The target is a DUF397 domain-containing protein from Streptosporangiaceae.

Target sequence: MVSQPSFHNALWEQSCTGGDCVEVAFRDGWVGLRDSKAGDDSPVLIFNHEEWDGFVTAIKSGQFDRPPL

Starting minibinder sequence: SLEQRRIRRFIRMLTRAARAEDVAEGLREALEAAARSKSPFMREVGRVGLNFLRKIRMQAKSKREEKALAKTFIKLLKIGFNAVLAAQ

Predicted structure:
Amino acid sequence: MVSQPSFHNALWEQSCTGGDCVEVAFRDGWVGLRDSKAGDDSPVLIFNHEEWDGFVTAIKSGQFDRPPL
Amino acid sequence: SLEQRRIRRFIRMLTRAARAEDVAEGLREALEAAARSKSPFMREVGRVGLNFLRKIRMQAKSKREEKALAKTFIKLLKIGFNAVLAAQ
């Protein structure tokens, strides 16, 4: 059973390249990812922190590092 | 450098995938190519990315939603790797 939080009213941080933007939010050890252009209508891709940390480690920049729990 | 060329090629494959009829499948092909790279770095990117794609396919409630989530993940990958290139 997966208990995922709502990202309603989350603090979204925007990141952009070439006019394309995504927004990332961190809540209760979960990560939400959405397309900036569709806003609240965008489906939110949800990861646990292990999945997200694995992705960030794979990408050397660390630009999507989440705050400590 | 050779690693920078690999990253740029990957970004080009991702760009093509975002325009494909089946975006998730195009994304899978790009990630599989990365997973078979001679670069250990690119192989790890491919492996982790394929796990994310599996998550996308499990979360999606329709082909339309799968396409939207795949496009979102492509944007994330491009932003991250362009940042890696800029740091070089």
């Amino acid at each position: 059973m997966v208990s995922q939080p709502s990202f309603h009213n989350a603090l979204w941080e925007q990141s952009c390249t070439g006019g394309d933007c995504v927004e990332v939010a961190f809540r209760d050890g979960w990560v939400g990812l959405r397309d900036s252009k569709a806003g609240d209508d965008s489906p939110v891709l949800i990861f646990n922190h292990e999945e997200w940390d694995g992705f960030v480690t794979a990408i050397k920049s660390g630009q999507f590092d989440r705050p400590p729990l | 450098s050779l690693e920078q060329r690999r990253i740029r090629r990957f970004i080009r494959m991702l760009t093509r995938a975002a325009r494909a009829e089946d975006v998730a499948e195009g994304l899978r092909e790009a990630l599989e190519a990365a997973a078979r790279s001679k670069s250990p770095f690119m192989r790890e990117v491919g492996r982790v990315g394929l796990n994310f794609l599996r998550k996308i396919r499990m979360q999606a409630k329709s082909k339309r939603e799968e396409k939207a989530l795949a496009k979102t993940f492509i944007k994330l990958l491009k932003i991250g790797f362009n940042a890696v290139l800029a740091a070089q």

Every structure and binding outcome here is a computed prediction, with no affinity measurement behind it.

## Step 1: Position 81

Binder Phe81, in helix 4, rests against target Ile59. What happens on mutating Phe81 to Trp?

The mutation is predicted to be neutral. Trp81 meets the same Ile59, so the larger ring seems to add little. The starting design remains the parent sequence, the best so far and the one on which the next step builds.

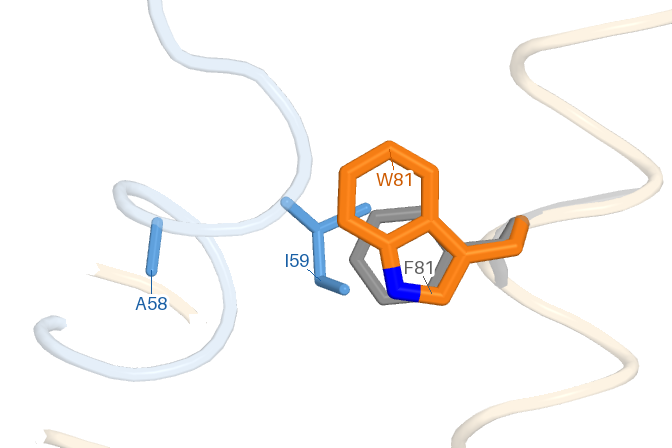
Phe81 to Trp beside target Ala58 and Ile59, with the old side chain gray, the new one orange and target residues blue. Each close-up shows one of several predicted models, with close polar atoms joined by dashes; the text goes by what most predictions agree on, which may be fewer bonds.

## Step 2: Position 76

Binder Leu76, in helix 4, sits among target Leu33, Trp52 and Phe55. Does trimming Leu76 to Ala matter?

The modelled interface holds steady, and Leu76 stays. Ala76 reaches only target Leu33, and binder Gln59 loses its hydrogen bond to the backbone of target Ile46. The contacts do not explain why these losses are tolerated.

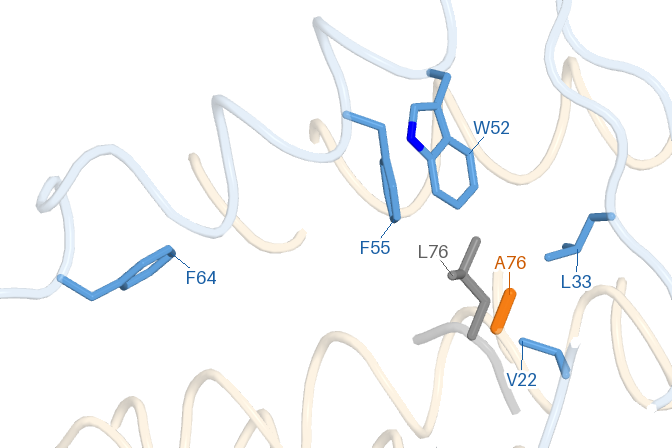
Leu76 to Ala among target Leu33, Trp52 and Phe55.

## Step 3: Positions 59, 73, 81 and 83

Binder Gln59, in helix 3, touches target Leu45 and hydrogen-bonds to the Ile46 backbone. In helix 4, Phe73 meets target Phe55, Phe81 meets target Ile59, and Ala83 has no consistent partner. How do Gln59 to Tyr, Phe73 to Tyr, Phe81 to Met and Ala83 to Thr fare together?

The modelled interface deteriorates sharply, and none is kept. The binder cannot be placed reliably on the target, so no new contacts can be read and no single mutation blamed.

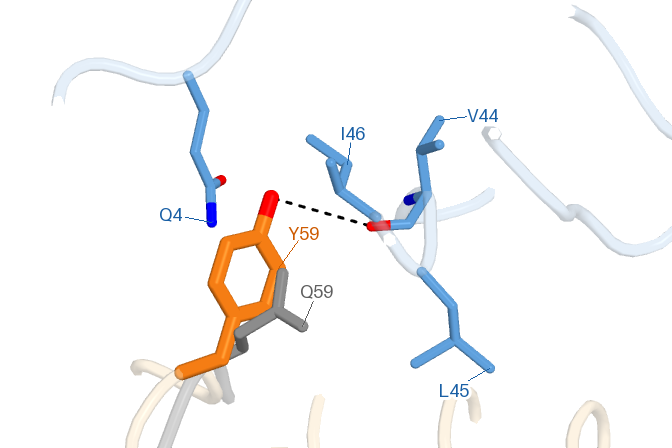
Gln59 to Tyr near target Val44, Leu45 and Ile46.

## Step 4: Position 44

Binder Glu44, in helix 3, only grazes target Ala58. What comes of removing its charge by mutating Glu44 to Met?

Predicted binding is essentially unchanged, so Glu44 remains. Met44 lies more fully against target Ala58, but covering a lone methyl group probably offers little.

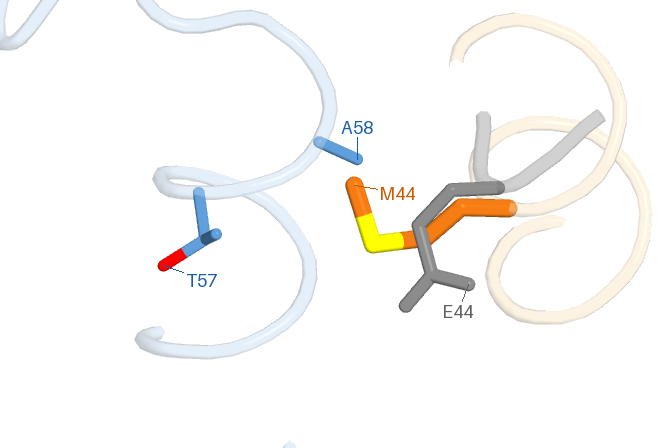
Glu44 to Met beside target Thr57 and Ala58.

## Step 5: Positions 69, 73, 80 and 84

Along binder helix 4, Leu69 contacts target Pro43 and Leu45, and Phe73 contacts target Phe55. Gly80 brushes target Ile59, while Val84 brushes target Ile59 and Lys60. What follows from Leu69 to His, Phe73 to Asp, Gly80 to Leu and Val84 to Tyr?

The set is predicted to be strongly deleterious and is dropped. No dependable bound arrangement emerges. Placing polar histidine and charged aspartate against a hydrophobic surface is a plausible cause, though the added bulk at 80 and 84 could also contribute.

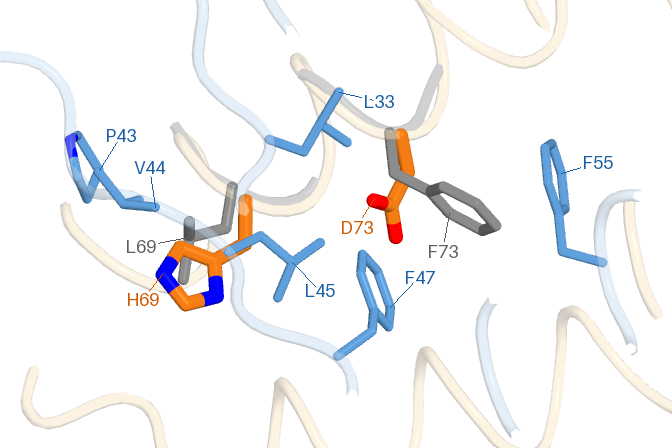
Leu69 to His and Phe73 to Asp, overlaid on the parent sequence's pose, near target Pro43, Leu45 and Phe55.

## Step 6: Position 81

Binder Phe81 still lays its ring against target Ile59. How does an aliphatic replacement, Phe81 to Leu, compare?

The modelled interface improves, and Leu81 enters the parent sequence. It makes no persistent contact with the target, so contacts do not account for the gain. With Trp neutral here, an aromatic ring appears unnecessary, and leucine may simply suit the binder's helix better.

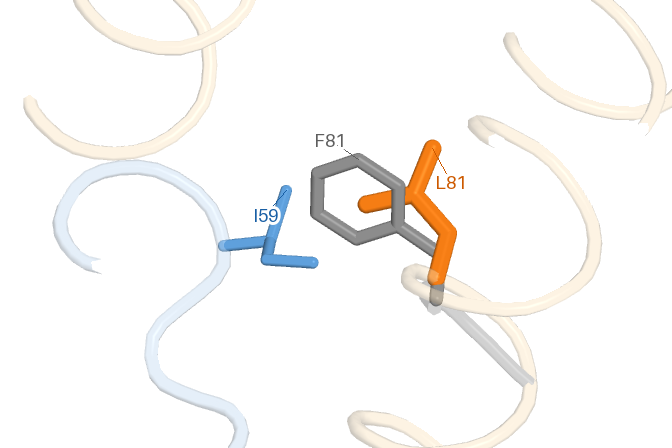
Phe81 to Leu beside target Ile59.

## Step 7: Positions 41, 45, 52 and 84

In binder helix 3, Phe41 meets target Ile59 and Lys60, Val45 skims target Ala58 and Ile59, and Phe52 lies against target Phe47, Glu51 and Phe55. Binder Val84 grazes target Ile59. What do Phe41 to Trp, Val45 to Ile, Phe52 to Asn and Val84 to Phe do together?

They are predicted to weaken binding and are not carried forward. Trp41, Ile45 and Phe84 all contact target Ile59, and Trp41 hydrogen-bonds to the backbone of target Ala58. Asn52, however, hardly reaches target Phe47. Lost hydrophobic cover there may outweigh the gains, although this step cannot separate the effects.

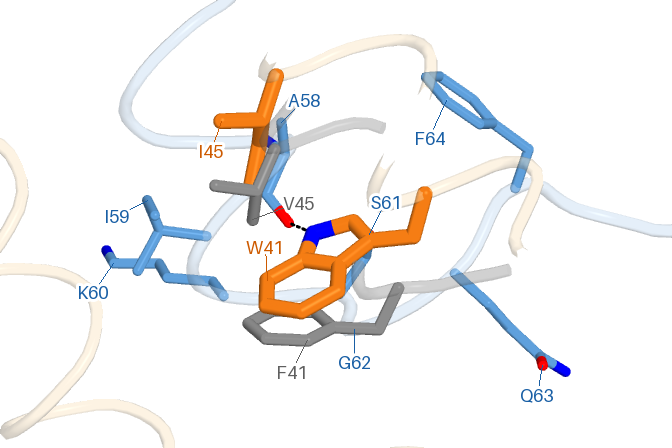
Phe41 to Trp and Val45 to Ile near target Ala58, Ile59 and Lys60.

## Step 8: Position 44

With Leu81 in the parent sequence, binder Glu44 now rests against target Ala58. How does Glu44 to Met behave in this setting?

Again the mutation is predicted to be neutral and is left out. Met44 keeps the same partner, while binder Val84 gains contact with target Ile59 and binder Phe41 loses target Lys60. Charge at position 44 seems to matter little.

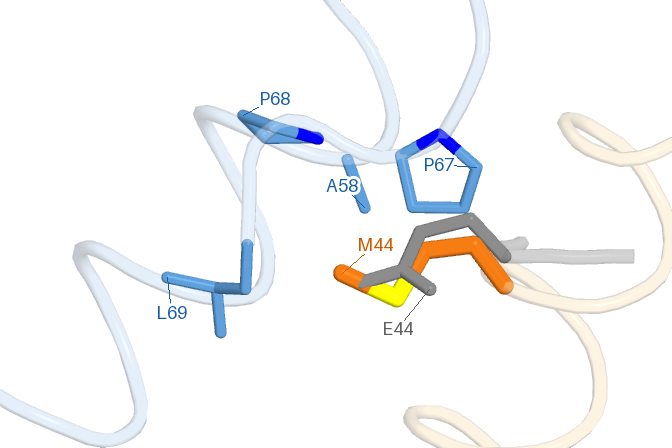
Glu44 to Met with target Ala58, Pro67 and Pro68.

## Step 9: Positions 41, 55, 68 and 72

Binder Phe41 contacts target Ile59 and Lys60. Lys55, also in helix 3, forms a salt bridge with target Glu51 and a hydrogen bond to the Ile46 backbone. In helix 4, Ala68 meets target Pro43, and Thr72 meets target Leu33 and Arg34. What is the effect of Phe41 to Gln, Lys55 to Leu, Ala68 to Trp and Thr72 to Val?

The modelled interaction gets much weaker, and the parent sequence stands. The complex is too uncertain to show new contacts. Leucine cannot make lysine's polar bonds, and tryptophan may crowd target Pro43, but either explanation is conjecture.

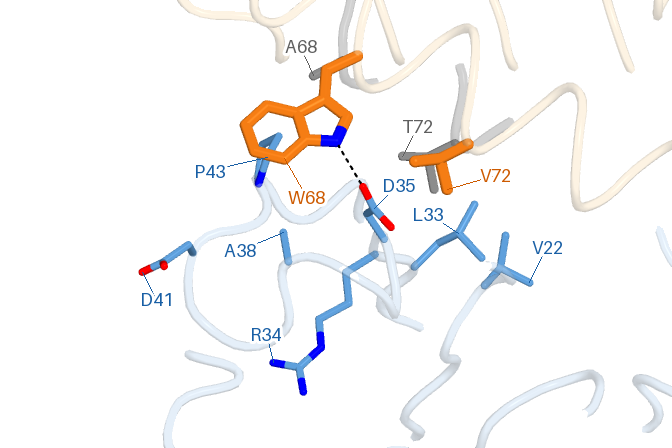
Thr72 to Val and Ala68 to Trp near target Leu33, Arg34 and Pro43.

## Step 10: Position 79

Binder Ile79, in helix 4, nestles against target Cys16, Thr17, Cys21, Val22 and Phe64. How does this patch respond to Ile79 to Arg?

The modelled interface deteriorates, so Ile79 is retained. Arg79 touches target Ser15 and hydrogen-bonds to it but gives up isoleucine's partners. The polar bond apparently does not repay the loss of a snug, largely nonpolar fit.

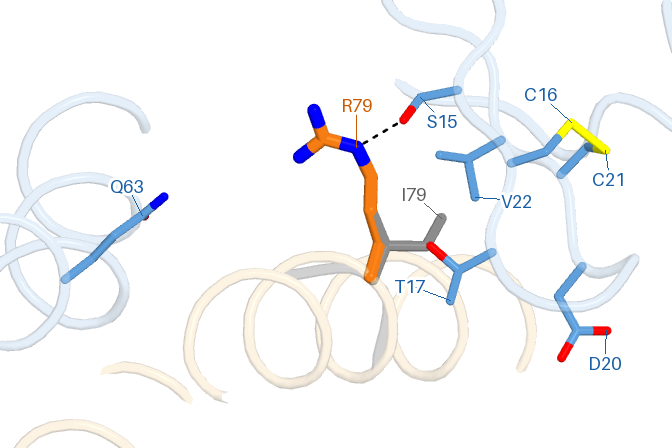
Ile79 to Arg among target Ser15, Cys16, Thr17 and Val22.

## Step 11: Position 72

Binder Thr72 lies against a target strand at Leu33 and Arg34. What does Thr72 to Arg do?

This mutation alone is predicted to weaken binding greatly, and Thr72 stays. The binder has no trustworthy placement. A long, positive side chain probably lacks room against the strand and may be repelled by target Arg34.

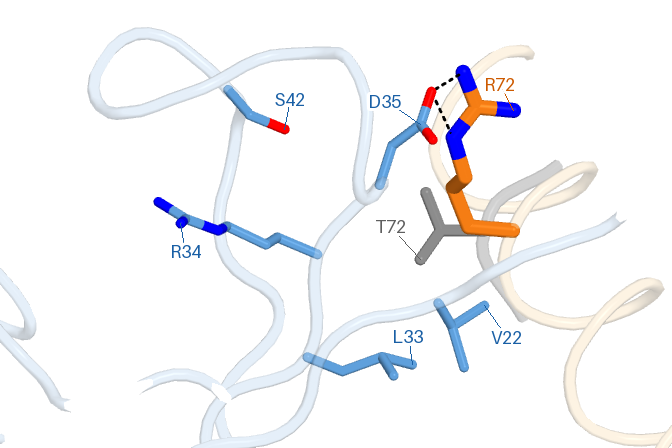
Thr72 to Arg beside target Leu33, Arg34 and Asp35.

## Step 12: Positions 52, 68, 73 and 83

Binder Phe52 covers target Phe47, Glu51 and Phe55. Ala68 meets target Pro43, Phe73 meets target Phe55, and Ala83 lightly touches target Ser61 and Gln63. Where do Phe52 to Tyr, Ala68 to Ile, Phe73 to Ala and Ala83 to Ile lead?

Together they are predicted to be highly deleterious, and all are discarded. No reliable complex is available to inspect. Removing the ring at 73 may leave a gap beside target Phe55, but any of the other mutations could share responsibility.

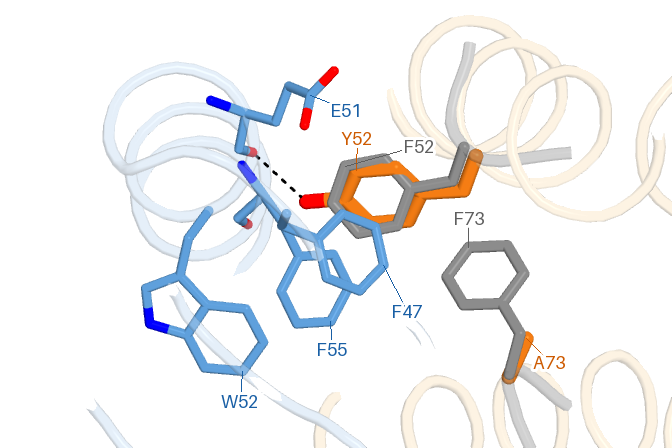
Phe52 to Tyr and Phe73 to Ala near target Phe47, Glu51 and Phe55.

## Step 13: Position 52

Binder Phe52 faces the rings of target Phe47 and Phe55, along with Glu51. What happens with Phe52 to Ile on its own?

The modelled interaction gets stronger, and Ile52 joins Leu81 in the parent sequence. It keeps both aromatic partners and leaves target Glu51, while binder Lys55 gains contact with target Leu45. A compact hydrophobic side chain may cover the rings while leaving its neighbours more room.

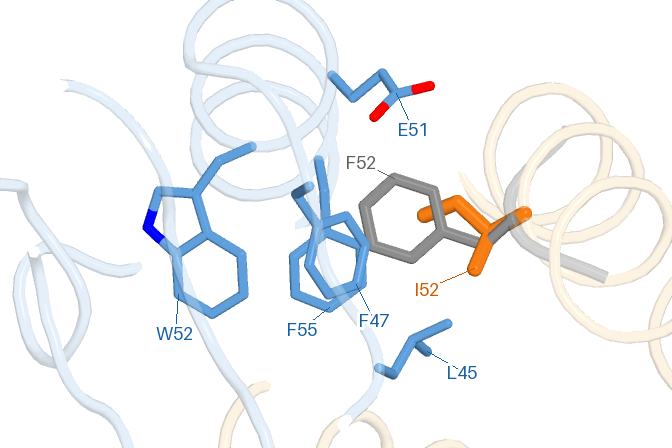
Phe52 to Ile among target Leu45, Phe47, Glu51 and Phe55.

## Step 14: Positions 41, 45, 59 and 84

Binder Phe41 rests on target Ile59 and Lys60, which binder Val84 only brushes. Val45 skims target Ala58 and Ile59. Binder Gln59 touches target Leu45 and now hydrogen-bonds to the Val44 backbone. How do Phe41 to Tyr, Val45 to Ile, Gln59 to Glu and Val84 to Ile fare?

The combination is predicted to strengthen binding, and all four enter the parent sequence. Tyr41 contacts target Ile59 and Ser61 and hydrogen-bonds to the Ile59 backbone. Binder Ile45, Ile84 and Leu81 also close around target Ile59, with Ile45 covering target Ala58 too. Glu59 only grazes target Gln4 and Leu45. Fuller enclosure of target Ile59 is a likely reason, though no single mutation can take the credit.

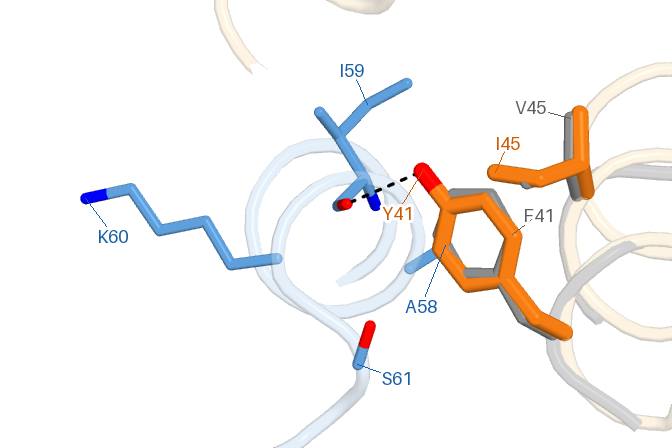
Phe41 to Tyr and Val45 to Ile beside target Ala58, Ile59, Lys60 and Ser61.

## Step 15: Position 79

Binder Ile79 now contacts target Cys16, Thr17 and Val22. Does shortening Ile79 to Ala make a difference?

The mutation is predicted to be deleterious and is not kept. Ala79 scarcely reaches target Thr17, and new contacts elsewhere, such as binder Leu76 with target Phe47, apparently fail to compensate. Taken with the arginine result, this suggests the site needs both bulk and nonpolar character.

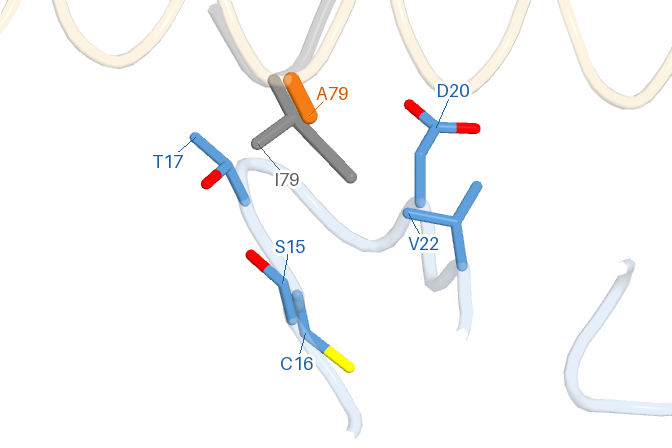
Ile79 to Ala near target Cys16, Thr17 and Val22.

## Step 16: Position 45

Binder Ile45 spans target Ala58 and Ile59. What results from enlarging Ile45 to Phe?

The modelled interaction gets weaker, so Ile45 stays. Phe45 retains target Ile59, but both it and binder Glu44 lose target Ala58. The ring may be too bulky for the two helices to sit closely.

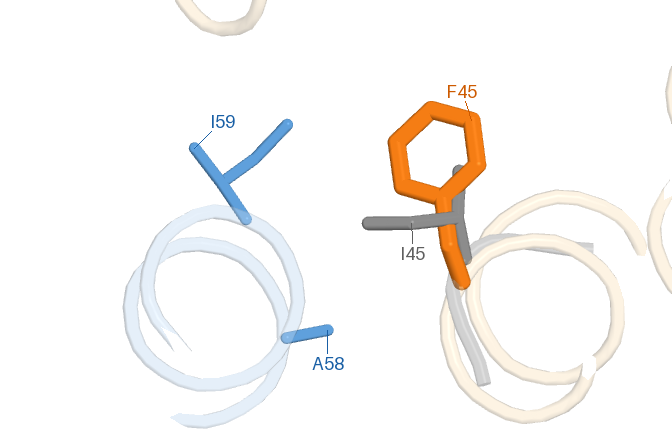
Ile45 to Phe beside target Ala58 and Ile59.

## Step 17: Position 48

Binder Val48, in helix 3, sits against target Phe55 and Ala58. How does Val48 to Phe fare beside that aromatic neighbour?

The modelled interface deteriorates, and Val48 remains. Phe48 contacts target Gly54 and Phe55, while binder Ile52 and Phe73 both lose target Phe55 and pick up other partners. The new ring seems to displace side chains that already fit well.

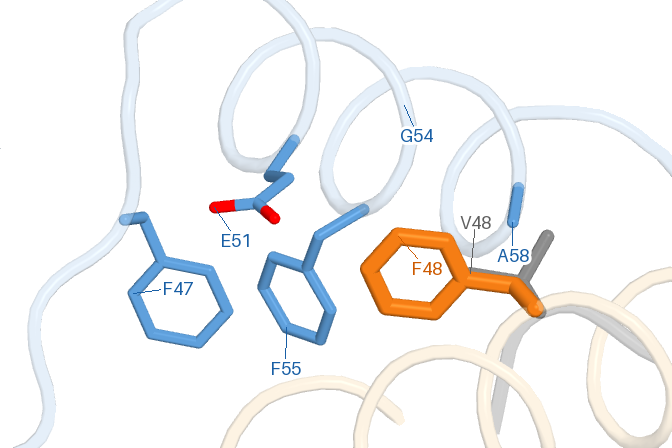
Val48 to Phe near target Gly54, Phe55 and Ala58.

## What the predictions favor

The best design of the series is the parent sequence from step 14, predicted to bind far more strongly than the start. It differs by Phe41 to Tyr, Val45 to Ile, Phe52 to Ile, Gln59 to Glu, Phe81 to Leu and Val84 to Ile.

Final sequence: SLEQRRIRRFIRMLTRAARAEDVAEGLREALEAAARSKSPYMREIGRVGLNILRKIRMEAKSKREEKALAKTFIKLLKIGLNAILAAQ

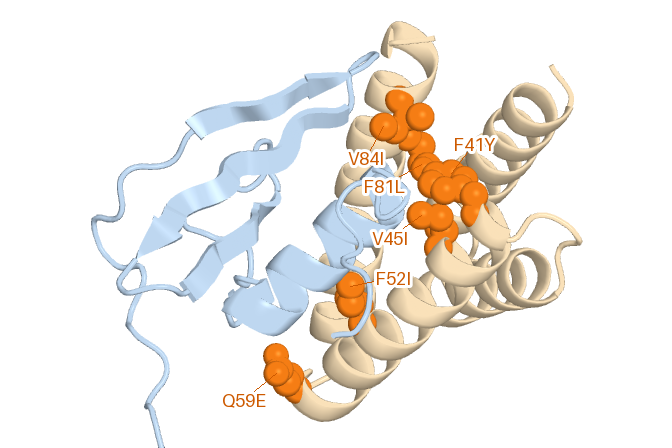
The final complex, with the target pale blue, the binder pale orange and side chains that differ from the start as orange spheres.

The predictions favor a closely fitted hydrophobic face on binder helices 3 and 4. At its centre, binder Val48, Ile52, Phe73, Leu76 and Leu77 gather around target Phe55. Binder Tyr41, Ile45, Leu81 and Ile84 surround target Ile59, with the tyrosine adding a backbone hydrogen bond. Aliphatic side chains do better than phenylalanine at 45, 48, 52 and 81. Against the target's strands, the models prefer a small residue such as threonine at 72 and a substantial nonpolar one such as isoleucine at 79.

Salt bridges border this face, joining binder Lys55, Lys75 and Lys78 to target Glu51, Asp35 and Asp20 respectively, though no step tests them individually. Methionine at 44 and alanine at 76 are tolerated without predicted gain.

The predictions argue against arginine at 72 or 79, alanine at 79, and phenylalanine at 45 or 48. Every combination that replaces binder Phe73 or enlarges Ala68 is also strongly disfavored, which suggests caution at those positions without showing that either is the cause.